# Side-chain changes in a minibinder against a spirochaete HU protein

The binder covers an extended surface of its target, an HU family DNA-binding protein from Spirochaetota. This surface comprises an exposed β-strand lined with hydrophobic side chains, a neighbouring arm in which arginines mix with leucines and isoleucines, and the C-terminal tail.

Target sequence: MTKHEIIDQITRQSGLKRREISYIVDSFLGGVLNSLDGDDKVEIRGFGVFYRTVRKSRTLYSPIAKRSLDIPARSVVLFKASKSTEREIQ

Starting binder, 64 residues: SPNFYAIFVQSKKGKAMLIIIPSENGKPSEEIIAEAEEILKESGDFSPEDIEKAMEKMIEEKNQ

Computed backbone of the complex, before any changes:
């Protein structure tokens, strides 16, 4: 299921205009990412936590490229789901 | 085009992680795939099978 499909479901359930729903969803996601620029966590209780982590530069071997790749230092955003959302998957 | 690549990974026990890495075209480069694999391994939450499936998906998306 994609962001697009979720927006479609919300549109059908609410009767609101799809463009407005898409704007609100995108604005929420943008707000999460912008908040993380200040090194804050974004916690959504019962859902999970978004956080930024700074990773150091290093060299990694790529089995796909069959060579070493120089990975620059950069920040990465991670999300970890809360324990309450865990369901065993078949 | 988004300025990031995102991949969602879920283990058989229901652990879930989303990884968002800067990308100019929204597609995973070889660097992005290598770093995502490292992150998944470091978490300790995903089996080698879970990681292999995630790698296959990223390679497929790189080639689109």
């Amino acid at each position: 299921m994609t962001k697009h499909e979720i927006i479609d479901q919300i549109t059908r359930q609410s009767g609101l205009k799809r463009r407005e729903i898409s704007y609100i969803v995108d604005s929420f996601l943008g707000g999460v990412l912008n908040s993380l620029d200040g090194d804050d966590k974004v916690e959504i209780r019962g859902f999970g936590v978004f956080y930024r982590t700074v990773r150091k530069s290093r060299t990694l071997y790529s089995p796909i490229a069959k060579r070493s790749l120089d990975i620059p230092a950069r920040s990465v955003v991670l999300f970890k789901a809360s324990k309450s959302t865990e369901r065993e998957i078949q | 085009s988004p300025n990031f690549y995102a991949i969602f990974v879920q283990s058989k026990k229901g652990k879930a992680m989303l990884i968002i890495i800067p990308s100019e075209n929204g597609k995973p480069s070889e660097e992005i795939i290598a770093e995502a694999e490292e992150i998944l391994k470091e978490s300790g939450d995903f089996s080698p099978e879970d990681i292999e499936k995630a790698m296959e998906k990223m390679i497929e998306e790189k080639n689109q």

In the starting design, the binder's second strand pairs with the target backbone at V77, F79 and A81. Its first helix lies along the arm, presenting glutamates to target R55, R58, R67 and R74. All structures here are computed rather than measured, so every effect on binding should be read as a prediction. Each step changes the baseline, the best design so far, and is compared with it.

## Step 1: A16Q and I21V

A16Q with I21V gives a far poorer predicted binder. Both positions lie in the second strand, where A16 forms a backbone hydrogen bond with target A81 and I21 rests against target V76. The variant cannot be placed reliably on the target, and the effects of enlarging one side chain and shortening the other cannot be separated.

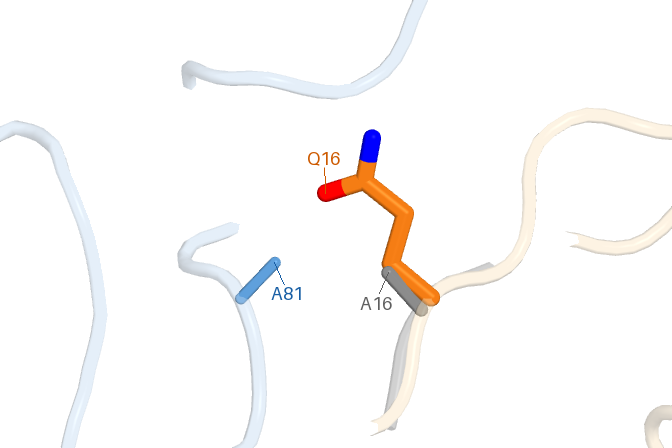
A16Q beside target A81, with the old side chain in gray, the new one in orange and the target in blue. Here and below, any dashes link polar atoms that lie close in one sampled model; only those that persist from model to model count as bonds in the text.

## Step 2: K12E and M17E

Together, K12E and M17E are predicted to destabilize the complex severely. In the baseline, the backbone of loop residue K12 bonds to that of target I89, while M17 in the second strand lies against target K80. A glutamate might be expected to pair with that lysine, but no dependable binding arrangement emerges.

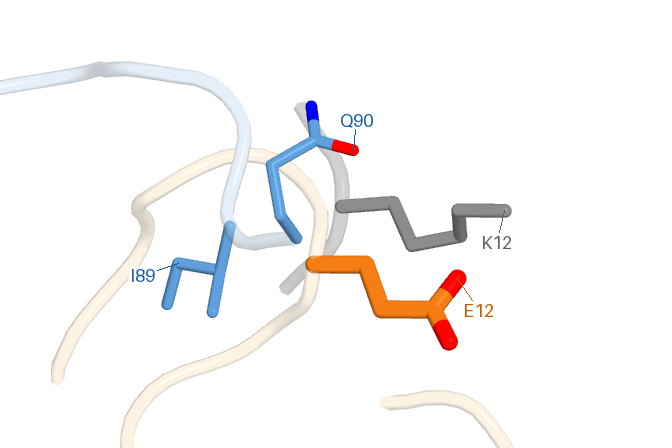
K12E with target I89 and Q90.

## Step 3: L18F, I19M, E35G and I39Y

Predicted binding is greatly reduced by L18F, I19M, E35G and I39Y. Strand residues L18 and I19 originally meet target F79 and L78. In the first helix, E35 forms salt bridges with target R55, R58 and R74, and I39 contacts target R55 and L78. Glycine removes the charge and generally weakens helices, but the variant's position is uncertain and no single change can be blamed.

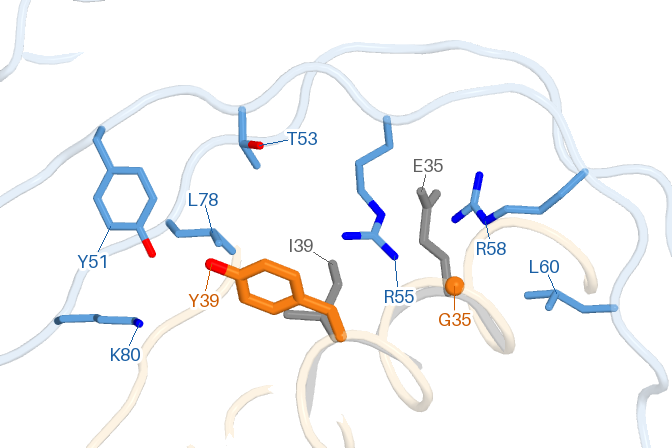
E35G and I39Y, laid onto the earlier design's pose, near target R55, R58, L60 and L78.

## Step 4: E42M

E42M is predicted to be damaging. E42, in the first helix, makes a salt bridge with target R55, whereas methionine finds no lasting partner. Because the change stands alone, the lost charge pair is the likely cause.

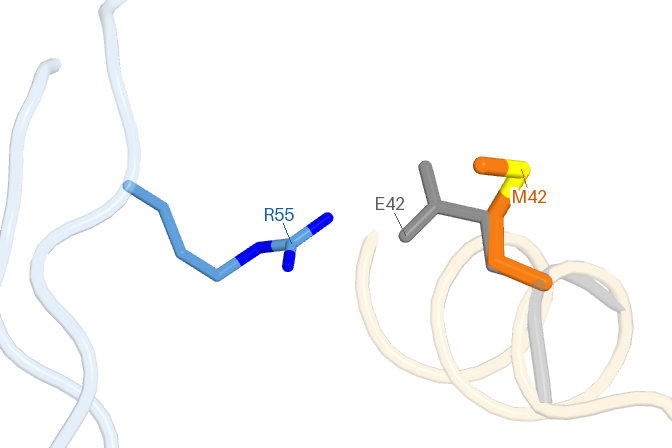
E42M beside target R55.

## Step 5: Q10R and E38K

The variant carrying Q10R and E38K is a much poorer predicted binder. In the baseline, first-strand Q10 touches target I89, and helical E38 pairs with target R55 and R58 while leaning on L60. Lysine could be repelled by those arginines, although the variant has no trustworthy modelled position and Q10R may contribute.

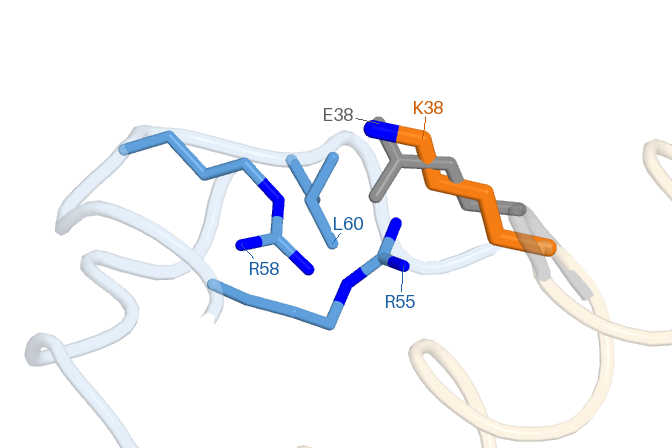
E38K with target R55, R58 and L60.

## Step 6: E31H and E35Y

E31H and E35Y are predicted to be highly damaging. These first-helix changes replace a glutamate lying against target I71 and another that engages target R55, R58 and R74. Tyrosine cannot reproduce the salt bridges of E35, a plausible cost, but the new complex is too uncertain to show its contacts.

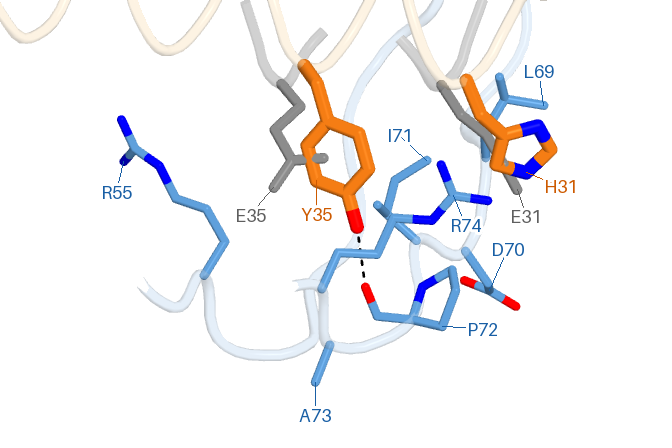
E31H and E35Y near target R55, L69, I71 and R74.

## Step 7: F4L and L18M

With F4L and L18M, predicted binding is improved, and both changes enter the baseline. First-strand F4 only grazes target L33, and L4 has no consistent contact. In the second strand, M18 keeps the backbone bond and packing that leucine makes with target F79. These contacts do not explain the gain or identify which change supplies it.

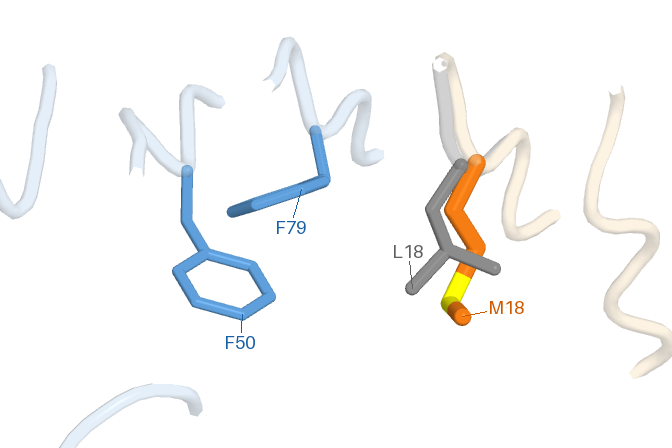
L18M with target F50 and F79.

## Step 8: S43T

S43T is predicted to be tolerated, with binding essentially unchanged. Serine at this first-helix position has no regular partner, while threonine brushes target K80, and binder M17 gains contact with target L78. The extra methyl group appears to matter little and is not carried forward.

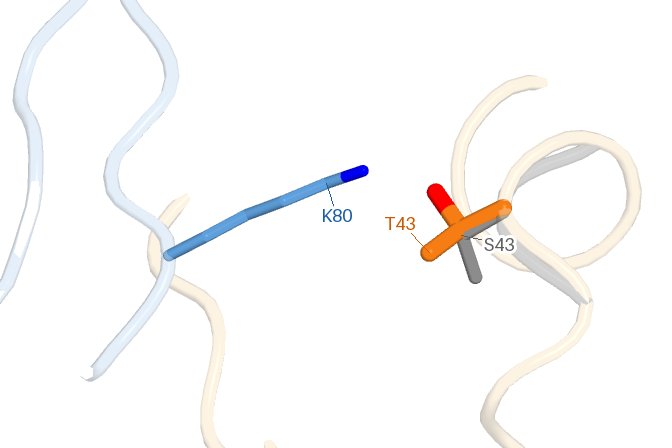
S43T beside target K80.

## Step 9: M17V and I32E

Combining M17V with I32E reduces predicted binding. The shorter valine only skims target F79 and K80, where methionine lies firmly against K80. Helix position 32 stays marginally in touch with target R74. Elsewhere, binder L4 and A6 gain backbone bonds to target K3, and L4 reaches target L29, but I21 loses target R74 and V76, and I33 loses target I64. The lost packing may outweigh the gains.

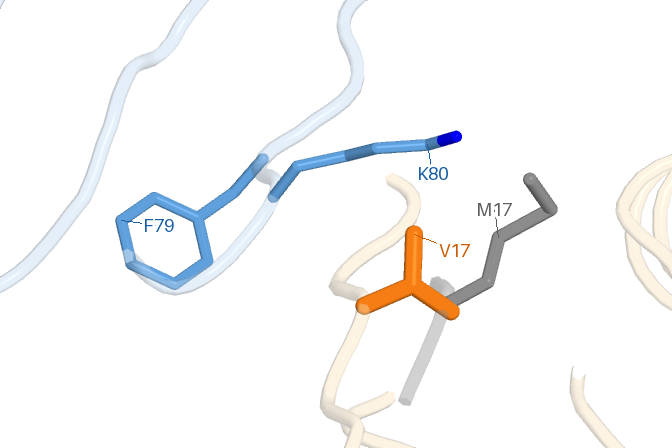
M17V with target F79 and K80.

## Step 10: Y5W

Y5W is predicted to stabilize the complex and joins the baseline. Tyrosine at this first-strand position has no persistent target contact, and tryptophan merely grazes target T2. Its neighbours gain more: L4 and A6 form backbone hydrogen bonds to target K3, and L4 settles against target L33. The larger ring may therefore act indirectly, seating the strand along the target's N-terminus.

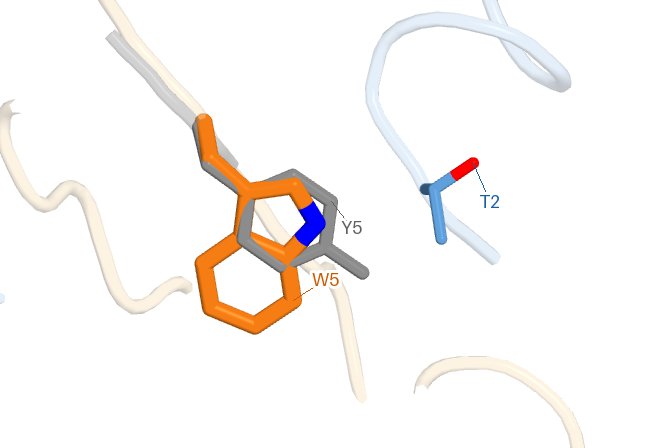
Y5W beside target T2, with the old binder laid onto the new pose.

## Step 11: M17Q

M17Q makes a poorer predicted binder. Glutamine hydrogen-bonds to the backbone of target F79 in place of methionine's packing against K80, and binder A16 loses its backbone bond with target A81. Binder L4 shifts from target L33 to L29, while M18 and I20 gain target F50 and L33, respectively. As with valine, the result suggests that a long nonpolar side chain better suits the hydrocarbon stem of the target lysine.

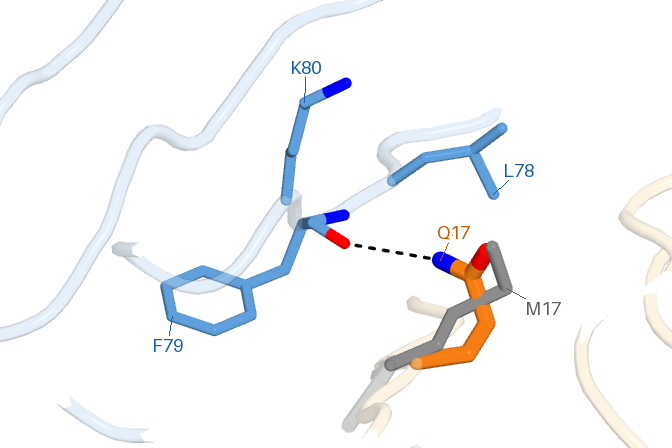
M17Q with target L78, F79 and K80.

## Step 12: S1I, A16E, E31R and E61K

The set S1I, A16E, E31R and E61K is predicted to destabilize the complex greatly. In the baseline, terminal S1 lightly touches target K3 and D26, A16 pairs with target A81, E31 lies against target L69 and I71, and second-helix E61 hydrogen-bonds to target T2. The changes redistribute charge widely, and with no reliable placement of the variant the cause remains open.

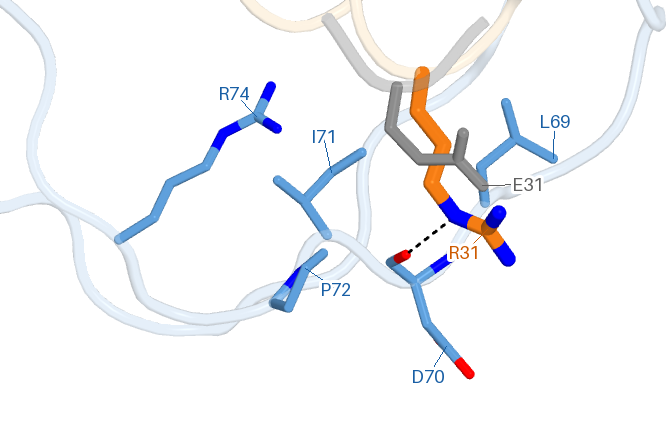
E31R near target L69, I71 and R74.

## Step 13: A6I, K13Q, I19L and E42Q

A6I, K13Q, I19L and E42Q together reduce predicted binding. L19 preserves contact with target L78, and loop position 13 remains at the fringe of the target's tail. However, binder positions 4 and 6 lose their backbone bonds to target K3, I7 leaves target T2, and I21 leaves target R74. Neutral Q42 also gives up the salt bridge to target R55, echoing E42M, though its share of the cost is unknown.

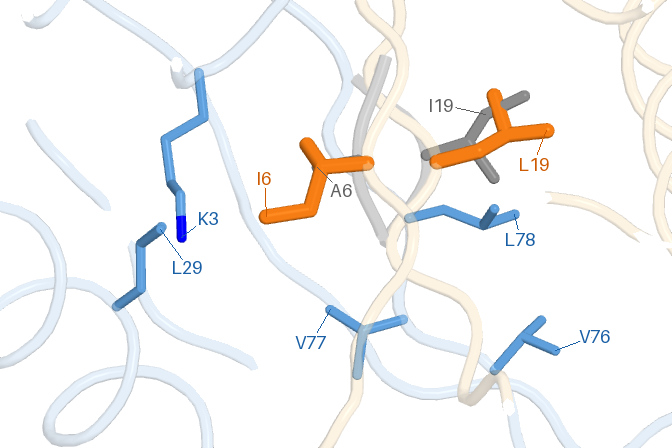
A6I and I19L with target K3, L29, V76, V77 and L78.

## Step 14: K57R

K57R is predicted to be damaging on this baseline. Second-helix K57 lies against target E5 and forms a salt bridge with it, whereas arginine makes no sustained contact. Binder L4 and A6 also lose their bonds to target K3, and L4 leaves target L33. Since charge is conserved, side-chain shape in this setting is the likelier cause.

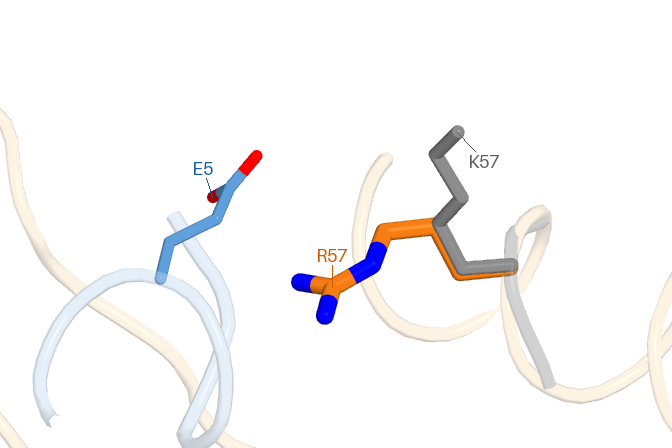
K57R beside target E5.

## Step 15: G14L

G14L sharply reduces predicted binding. At the start of the second strand, glycine makes only slight contact with target E86 and R87, while leucine presses against E86, R87 and E88. Binder E35 also gains target I71, but L4 and A6 lose their hold on target K3, and L4 on L33. Glycine may permit a backbone shape that keeps both strands seated, which added local contact cannot replace.

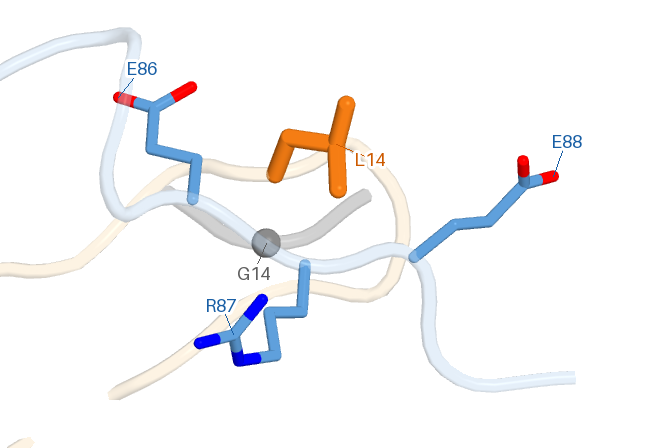
G14L with target E86, R87 and E88.

## Step 16: P22W, S29T, E38Y and K57R

The combination of P22W, S29T, E38Y and K57R is predicted to be advantageous and becomes the baseline. Y38 exchanges salt bridges with target R55 and R58 for a hydrogen bond and packing with R58, retaining L60. Tyrosine's ring and hydroxyl plausibly suit this mixed patch. Strand residue W22, like proline, only grazes target R74, and loop position 29 still has no steady partner.

Binder S1 gains a backbone bond with target D26, L4 gains target L29, and E35 gains target I71 while losing its bridge to R58. R57 keeps the salt bridge to target E5 here, so its effect in step 14 appears to depend on context. No single change can take the credit.

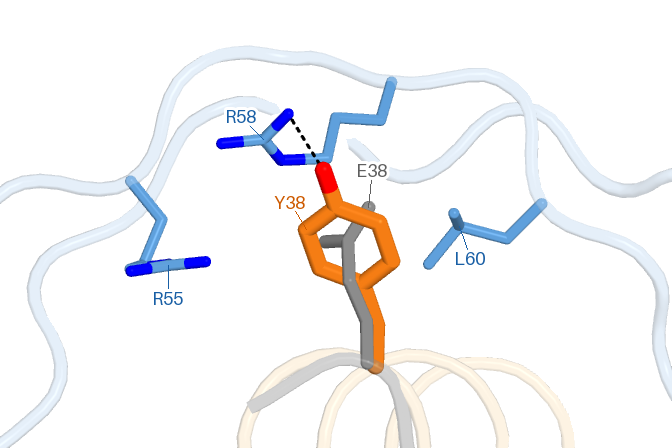
E38Y with target R55, R58 and L60.

## Step 17: G14E and E35L

G14E with E35L yields a far poorer predicted binder. Position 14 loses a backbone bond with target R87 and brings negative charge close to target E86. L35 still touches target R55 and R74 but cannot form salt bridges with them. Binder W22 and I39 gain contacts with target R74 and V76, while S1 and L4 lose theirs with target D26, K3 and L29. Both changes look electrostatically unfavourable.

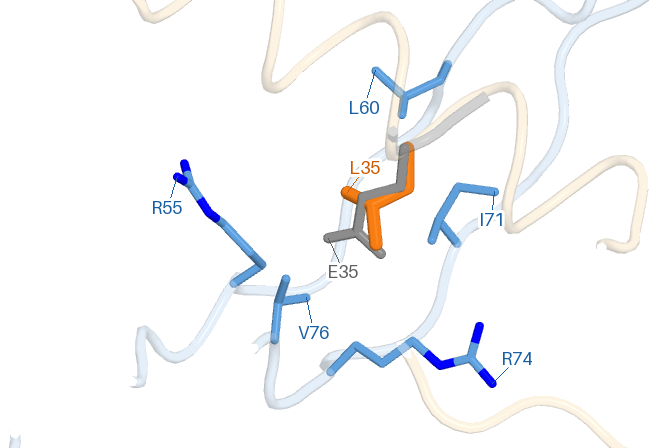
E35L near target R55, I71 and R74.

## Step 18: I20F

I20F is predicted to destabilize the complex strongly. Like isoleucine, phenylalanine at this second-strand position contacts target F50 and V77 and keeps the backbone bond to V77. The losses lie elsewhere, as binder S1 parts from target D26 and L4 from target K3 and L29. The bulkier ring may crowd the space that the binder's N-terminus needs.

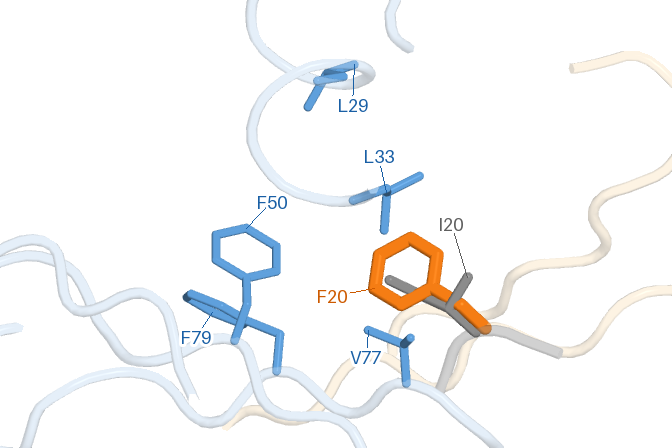
I20F among target L29, L33, F50, V77 and F79.

## Step 19: E37M

Predicted binding is greatly reduced by E37M. Methionine at this first-helix position lies against target P63, which glutamate scarcely reaches. Binder S1 and L4 nevertheless lose their contacts with target D26, K3 and L29. The local contacts do not explain this distant loss.

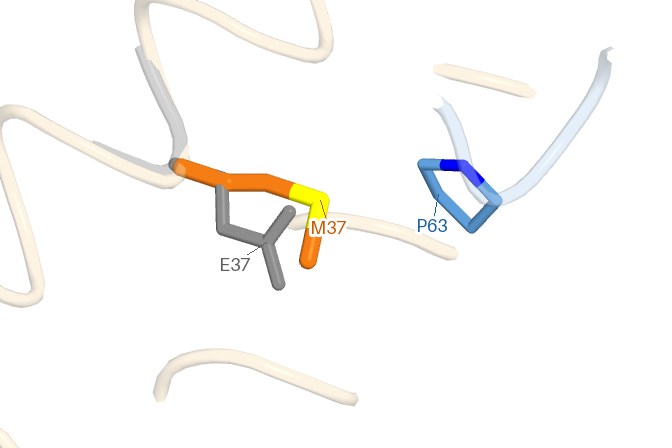
E37M beside target P63.

## The resulting design: F4L, Y5W, L18M, P22W, S29T, E38Y and K57R

The best design is that of step 16, which also carries the changes from steps 7 and 10. It is a far better predicted binder than the starting design, and its interface is modelled with confidence.

Final sequence: SPNLWAIFVQSKKGKAMMIIIWSENGKPTEEIIAEAEYILKESGDFSPEDIEKAMERMIEEKNQ

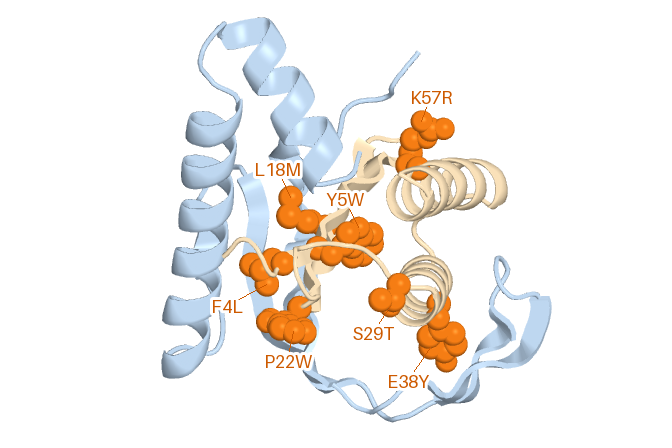
The whole final complex, with the target in pale blue, the binder in pale orange and side chains that differ from the start as orange spheres.

## What the predictions favour against this target

The predictions favour a binder that pairs with the target's backbone and covers the adjoining hydrophobic side chains. Binder positions 16, 18 and 20 bond to target A81, F79 and V77. The preferred strand has glycine at 14, methionine at 17, and isoleucine rather than phenylalanine at 20. It also retains a small alanine at 16 and nonpolar side chains at 18, 19 and 21, although these positions are changed only in combinations.

Along the target's arm, the models favour glutamates at binder positions 35 and 42, both facing target R55, with E35 also reaching R74. Position 38 accommodates glutamate or tyrosine against target R58 and L60. At the target's N-terminal end, they favour backbone bonds from binder S1, L4, A6 and F8, apparently helped by tryptophan at 5, with L4 against target L29 and L33 and a positive side chain at 57 that reaches target E5.

The predictions argue against neutralizing binder positions 35 or 42 and, less directly, against placing like charges near the target's arginines or E86. They also disfavour G14L, I20F and E37M, each of which keeps or adds local contact while the binder's N-terminal segment loses part of its hold. A change is therefore best judged by what it preserves across the whole modelled interface.